The surface this nanobody covers lies on an S1 RNA-binding domain-containing protein from Nannocystis, and is made up of several strands, the neighbouring loops and short stretches of helix. Everything said here about structures and binding comes from computational prediction, not from measurement.

Target sequence: MSEDTSLSVARADLIGERVLARVTRVEHYGLYLRHEDIAILVLIPDVSLEPIDLRARYRVGDEVEVRIVRYVAEHGLFKGSLVA

Starting nanobody: QVQLVESGGGSVQAGGSLRLSCAASGKTSRIKLFGWFRQAPGKEREGVAALLKSNGFAYYADSVKGRFTVSLDNAKNTVYLQMNSLKPEDTALYYCAAFPRSSSSSYDGDDQDYWGQGTQVTVSA

Computed backbone of the complex, before any changes:
Amino acid sequence: MSEDTSLSVARADLIGERVLARVTRVEHYGLYLRHEDIAILVLIPDVSLEPIDLRARYRVGDEVEVRIVRYVAEHGLFKGSLVA
Amino acid sequence: QVQLVESGGGSVQAGGSLRLSCAASGKTSRIKLFGWFRQAPGKEREGVAALLKSNGFAYYADSVKGRFTVSLDNAKNTVYLQMNSLKPEDTALYYCAAFPRSSSSSYDGDDQDYWGQGTQVTVSA
């Protein structure tokens, strides 16, 4: 499936890839990450298969490897996974 | 497909309580996380509370911790947000959301996020 718009075409090449991203914000429900110019959100079910306290485990500035899963145009960000 | 319908919003004075409901229907078996989000006029949408469907473990924004409680009634497929000690800062449109696990093999819509239409909460001083 293609996410063919001129703004997202080069970024769509990241879907399926693992990238190194930096934590920009730690929320109770998920991690916000940045890789170059893209923002990535990883929700708790995609951080760990076990219950986890994100605020005890992660800090802004931490680097994590994340798989880019899909683009969510409504929010201008990608969804990612640490468990896939 | 999953449909989410919120209810329970309204107007209340500071210090009061409200209970929001979010009835989930459709194919809910792939949903792993329920969440409550809110958006005040001119502000970004923010997460308020979340609940893992598998075990009921709950997560809260710092601004509501100790005042709000999220819960799930599995028999009714309904997620609740009990809001106590309400403040004018809690005034917002509150959204229920449901999230499946993201999957690299699923580009067919089984992994999409679901959002309700929102219910208004207004807290007067």

Both chains are numbered sequentially, with no antibody numbering scheme. Substitutions are always in the binder, and each design is made from and compared with the parent, meaning the best design so far. The first parent is the starting nanobody, which has no reliable pose on the target.

## Design 1: S102T and D113L

In CDR3, S102T adds a methyl group and D113L trades an acid for a hydrocarbon. Neither original residue has contacts we can assign. Relative to the parent, the pair is predicted to weaken the association. The pose remains uncertain, so neither substitution can be singled out, and both are dropped.

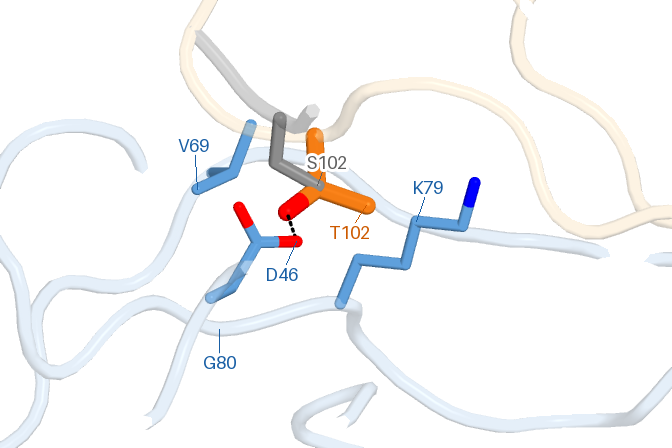
S102T near target D46, V69, K79 and G80, with the old side chain gray, the new one orange and target residues blue. These views use one predicted model apiece and draw its polar contacts as dashes; a bond that most other predictions lack is treated as absent in the text.

## Design 2: Y107W and D111Y

Y107W enlarges a CDR3 ring and D111Y replaces a nearby acid with another, again with no known contacts to start from. This binder is a comparable hit to the parent in the prediction. The extra aromatic surface yields no settled pose, and the parent stays.

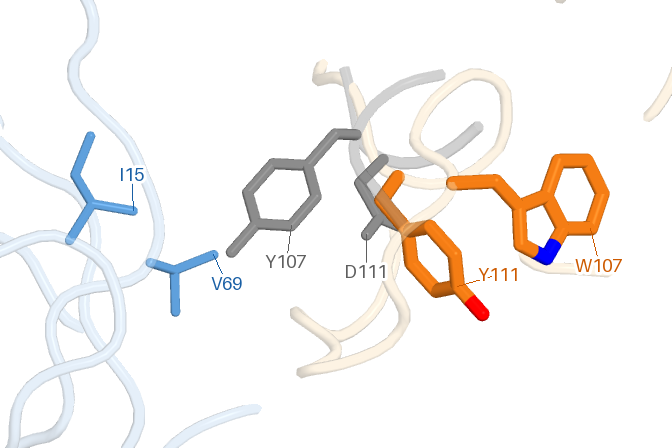
Y107W and D111Y with target I15 and V69.

## Design 3: Y59F

Y59F removes the hydroxyl from a CDR2 tyrosine whose partners are undefined. Once it is made, the binder is expected to grip more loosely than the parent. The hydroxyl may be useful, but without a dependable pose we cannot say how. The tyrosine stays.

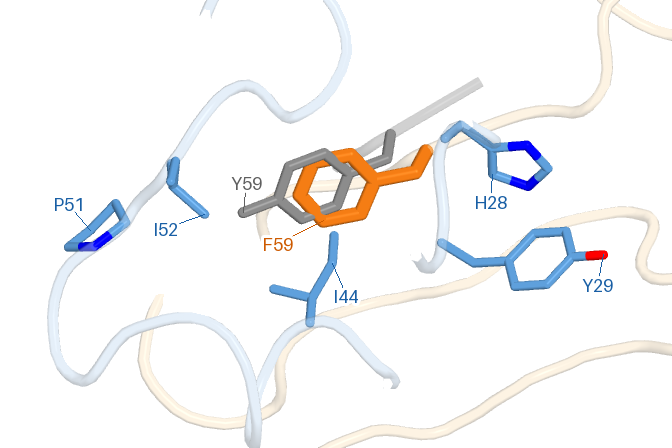
Y59F with target H28, Y29, I44, P51 and I52.

## Design 4: N55S

N55S shortens a polar CDR2 side chain, also without assignable contacts. Set against the parent, the variant's predicted binding is far superior, and it becomes the new parent. There is now a credible pose, in which S55 just grazes target P51. So light a contact hardly explains the gain; perhaps asparagine fits poorly here or favors another loop shape.

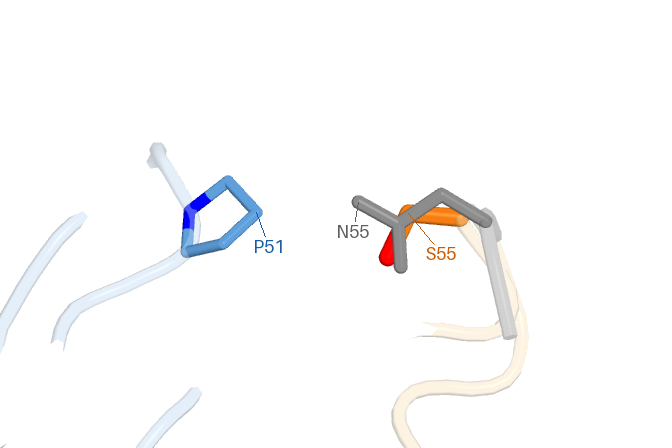
N55S beside target P51.

## Design 5: Y59Q

Y59Q replaces the CDR2 tyrosine that now packs against target H28, I44 and I52 and hydrogen-bonds to the I52 backbone. Modelling suggests poorer binding. Glutamine keeps that bond, adds one to the H28 backbone and still lies against H28, while binder A50 gains packing with target Y29. However, the packing with target I44 and I52 is gone. Taken with Y59F, this suggests the site wants both a ring and a polar tip, so Y59 stays.

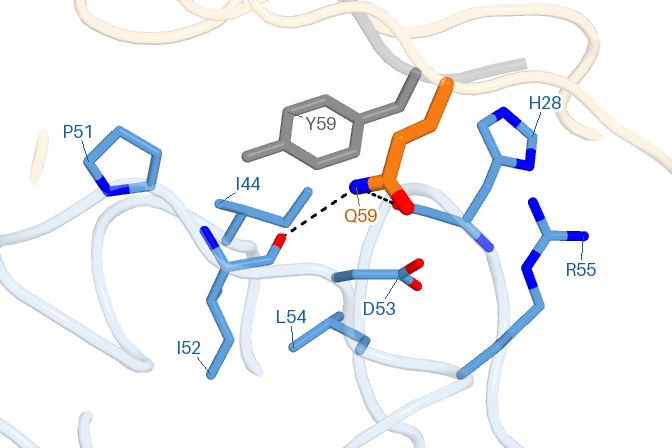
Y59Q with target H28, I44 and the stretch from P51 to R55.

## Design 6: F57R

F57R puts a long, charged side chain in place of a CDR2 ring resting on target P51. Relative to the parent, it strengthens the predicted association and is carried forward. R57 only brushes target P51, I52 and D53. A positive charge near D53 may help, but no salt bridge appears, so the contacts leave the gain largely unexplained.

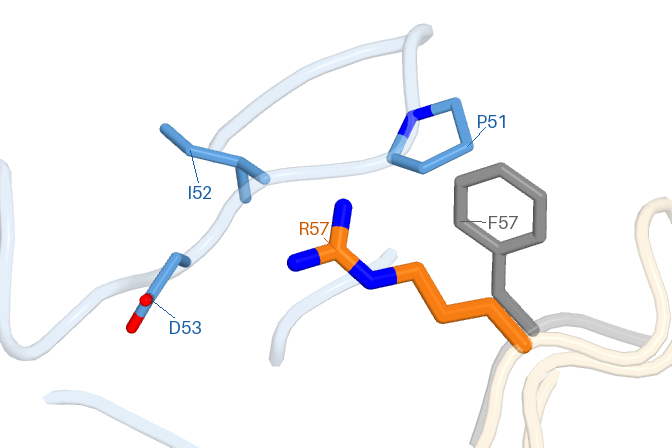
F57R with target P51, I52 and D53.

## Design 7: S102Y

S102Y enlarges a CDR3 serine that hydrogen-bonds to target D46 through both backbone and side chain, and packs against target V69. The modelled binder is a much weaker hit than the parent. Tyrosine keeps the backbone bond, packs against target L43, V69 and K79, and hydrogen-bonds to K79. But the side-chain bond to D46 goes, as does the salt bridge from binder D113 to target R70. The ring probably disrupts a polar network that serine fits neatly, and it is not kept.

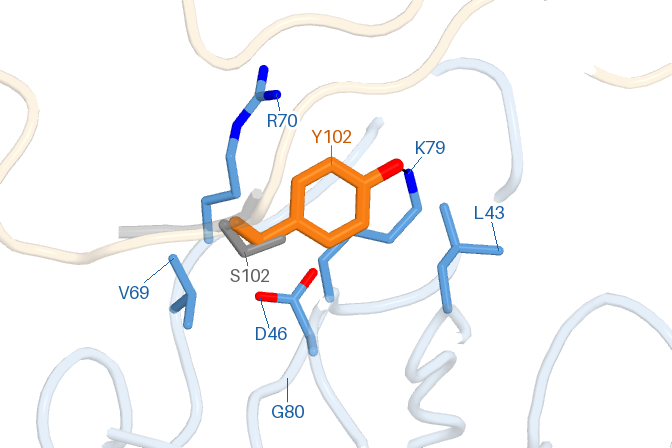
S102Y with target L43, D46, V69, R70, K79 and G80.

## Design 8: D113F

D113F removes the CDR3 acid that forms salt bridges with target R70 and K79. With this substitution, the binder is expected to hold less tightly. Phenylalanine packs widely, against target M1, L41, L43, V72, H75 and K79. Binder L33 also gains packing with target L43, and binder P100 and S102 gain hydrogen bonds to K79. Yet both salt bridges are lost, along with the backbone bond from binder D111 to R70. Charge pairing seems worth more here than added contact, and D113 stays.

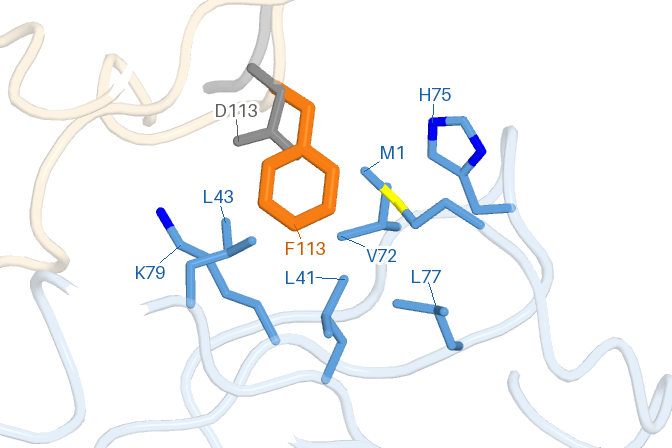
D113F with target M1, L41, L43, V72, H75, L77 and K79.

## Design 9: A50Q

A50Q lengthens a CDR2 residue that lightly touches target H28 and Y29. Compared with the parent, the variant's computed binding is far inferior. It no longer has a reliable pose, plausibly because there is too little room for glutamine beside those rings. Alanine is retained.

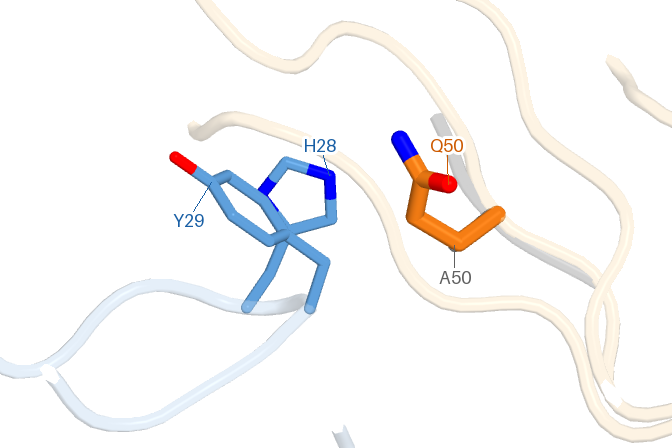
A50Q with target H28 and Y29.

## Design 10: K53T and S55V

In CDR2, K53T shortens a lysine with no consistent target contact, and S55V replaces the serine grazing target P51. The prediction points to better binding, and this design becomes the parent. V55 now packs against P51, while T53 still has no steady partner. Valine against a proline ring is a sensible hydrophobic match, but the substitutions arrive together and neither can take the credit alone.

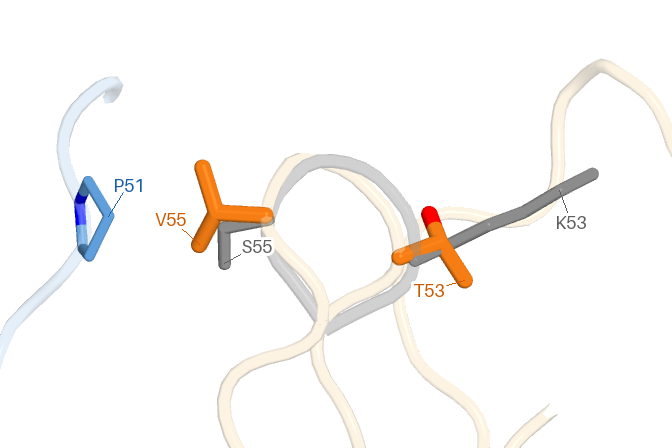
K53T and S55V with target P51.

## Design 11: F99V

F99V shrinks the CDR3 side chain that packs against target L43. Relative to the parent, it greatly weakens the modelled association and is dropped. The pose becomes uncertain. Valine is still hydrophobic, so the loss probably reflects the ring's reach or shape.

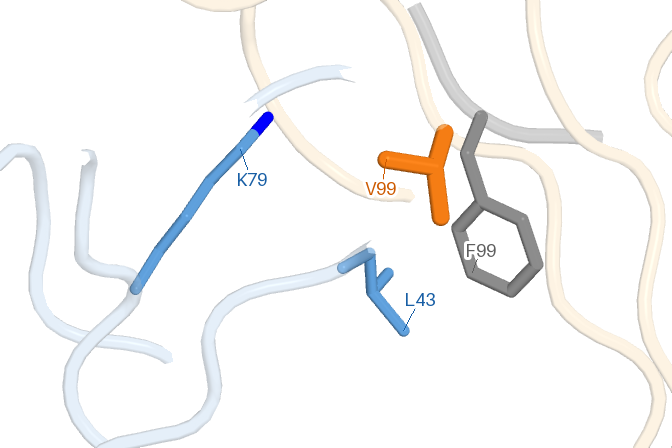
F99V with target L43 and K79.

## Design 12: F99T

F99T puts a small, branched alcohol in place of the same ring on target L43. This binder is predicted to be a far weaker hit, and F99 stays. Again no pose is dependable. Threonine is about the size of valine, and its hydroxyl evidently offers no compensation.

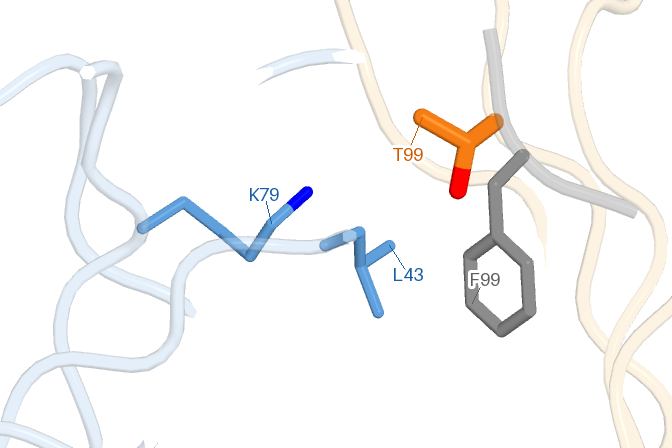
F99T with target L43 and K79.

## Design 13: F99G

F99G removes the side chain facing target L43 altogether. Once it is gone, the binder is expected to grip far more loosely, so the parent stands. The pose is unresolved here too. Glycine may loosen the loop, but the explanation common to all three replacements is the missing ring, which may also support CDR3 itself.

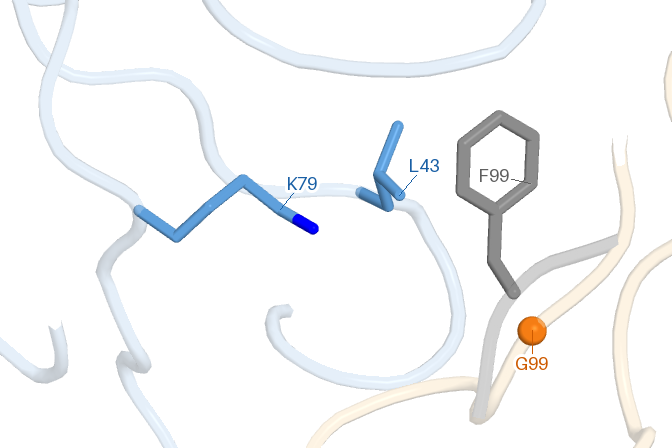
F99G laid onto the earlier design's pose, with target L43 and K79.

## Design 14: L33R and F99V

L33R puts a charge where a CDR1 leucine packs against target P45, and F99V again takes the ring off target L43. Against the parent, predicted binding is far inferior, and neither is kept. No credible pose emerges. F99V does this alone, so we learn only that arginine fails to rescue it.

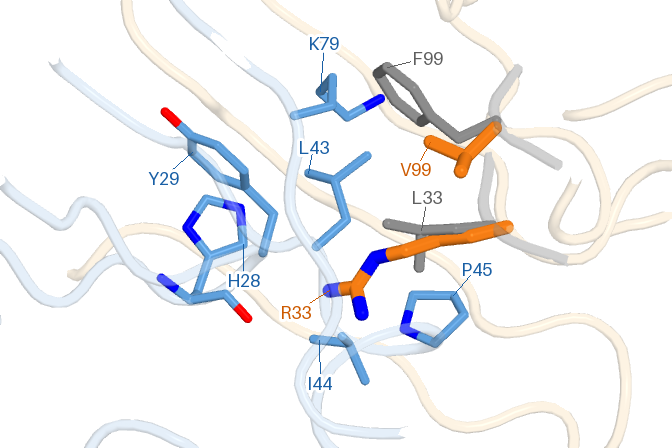
L33R and F99V laid onto the earlier design's pose, with target H28, Y29, L43, I44, P45 and K79.

## Design 15: V55Y and D113Q

V55Y enlarges the CDR2 residue on target P51, while D113Q neutralizes the CDR3 acid paired with target R70 and K79. Modelling suggests much poorer binding, and both are dropped. The binder has no settled placement. Losing the charge fits the result with D113F, but crowding at position 55 could also contribute.

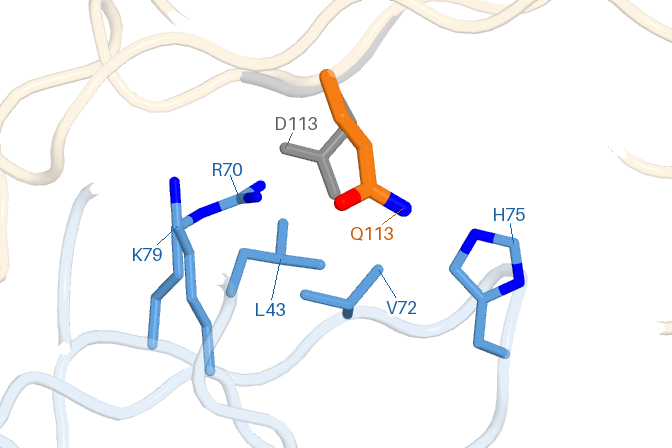
D113Q with target L43, R70, V72, H75 and K79.

## Design 16: P100Q

P100Q replaces a CDR3 proline that only skims target D46. Relative to the parent, the predicted association weakens. Glutamine skims D46 in the same way, so contacts do not explain the result. Proline, which stays, may help by restraining the loop backbone.

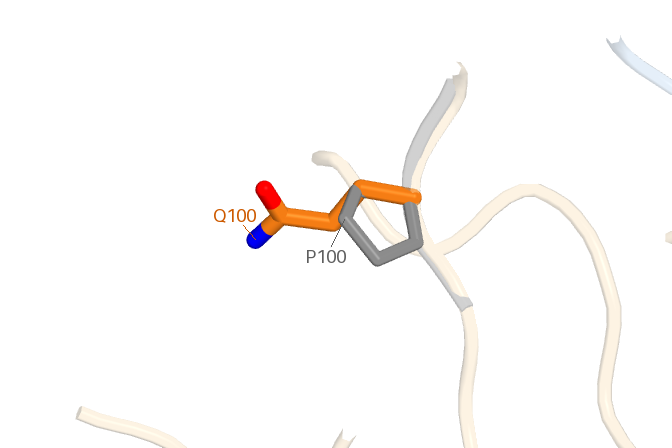
P100Q, with no target residue close enough to be drawn.

## Design 17: S104W

S104W puts a large ring on a CDR3 position in light contact with target R67 and V69. The computed result is a weaker hit, and the parent stands. Tryptophan packs against target G16, R67 and V69, but binder W115 loses its packing with target H75. Binder K65 also leaves target R55, a like-charge pairing that should be no loss. These distant changes suggest that the ring shifts the whole binder.

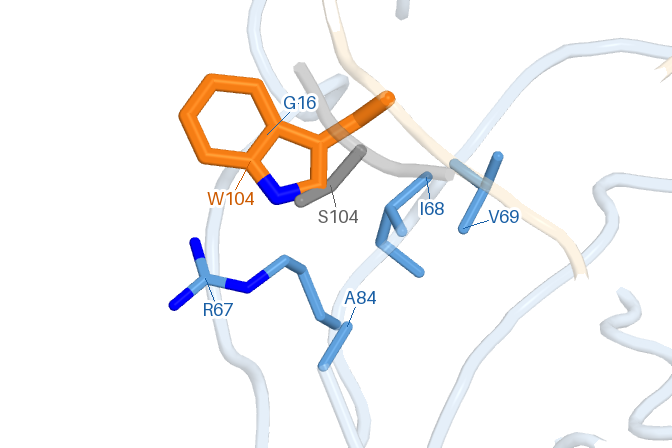
S104W with target G16, R67, I68, V69 and A84.

## Design 18: R101I and D111Y

In CDR3, R101I replaces an arginine hydrogen-bonded to the backbone of target P45, and D111Y replaces an acid whose backbone bonds to target R70. With both made, the expected grip is looser, and neither is kept. Y111 preserves its backbone bond, whereas I101 loses the bond to P45 and merely brushes target D46. That loss is a plausible cause, though the pair does not isolate it.

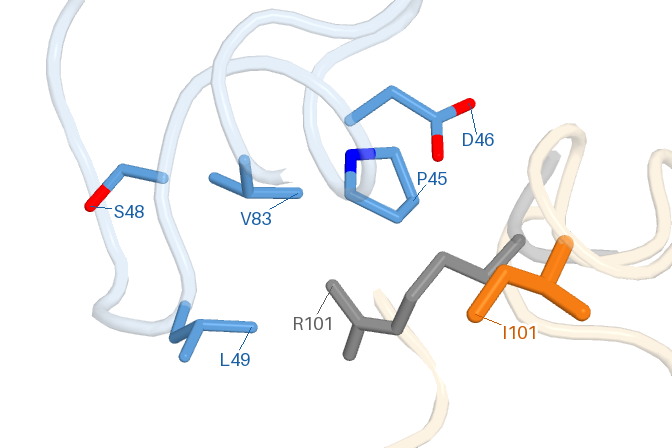
R101I with target P45, D46, S48, L49 and V83.

## Design 19: R101V

R101V alone replaces the arginine that reaches the backbone of target P45. Set against the parent, its predicted binding is inferior, and R101 stays. Valine makes no consistent target contact, and binder W115 comes off target H75. Like isoleucine, it has neither the length nor a side-chain donor to make arginine's hydrogen bond, which probably accounts for the loss.

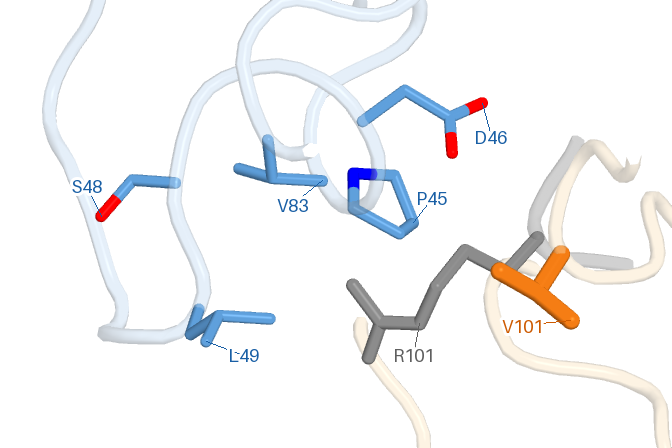
R101V with target P45, D46, S48, L49 and V83.

## The best design and what the target wants

The best overall is design 10, which differs from the start by K53T, N55V and F57R, all in CDR2. Its predicted binding is far better than the start's, and its interface is modelled with confidence.

Final nanobody: QVQLVESGGGSVQAGGSLRLSCAASGKTSRIKLFGWFRQAPGKEREGVAALLTSVGRAYYADSVKGRFTVSLDNAKNTVYLQMNSLKPEDTALYYCAAFPRSSSSSYDGDDQDYWGQGTQVTVSA

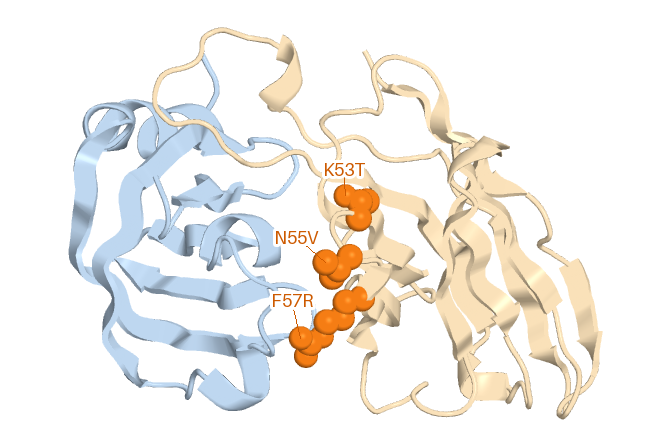
The final complex, with the target pale blue, the binder pale orange and side chains that differ from the start as orange spheres.

In CDR3, the predictions favor a phenylalanine at 99 against target L43 and an acid at 113 between target R70 and K79. They also favor proline at 100, arginine at 101 reaching the target P45 backbone, and a small serine at 102 bonded to target D46.

In CDR2, they favor tyrosine at 59, which both packs against target H28 and I44 and bonds to the I52 backbone. Position 50 does better with alanine than glutamine, 55 with a compact side chain beside target P51, and 57 with arginine rather than phenylalanine.

Other modelled contacts are not tested in isolation. Binder K32 and L33 rest on target P45, F37 on target Y29, L52 on target P51 and W115 on target H75. Binder D62 pairs with target R55, and the D111 backbone bonds to target R70.

The predictions argue against shrinking F99, neutralizing D113, swapping R101 for a branched hydrocarbon, or putting large rings at 102 and 104. On this surface, extra packing repeatedly fails to improve predicted binding when it displaces contacts the binder already makes.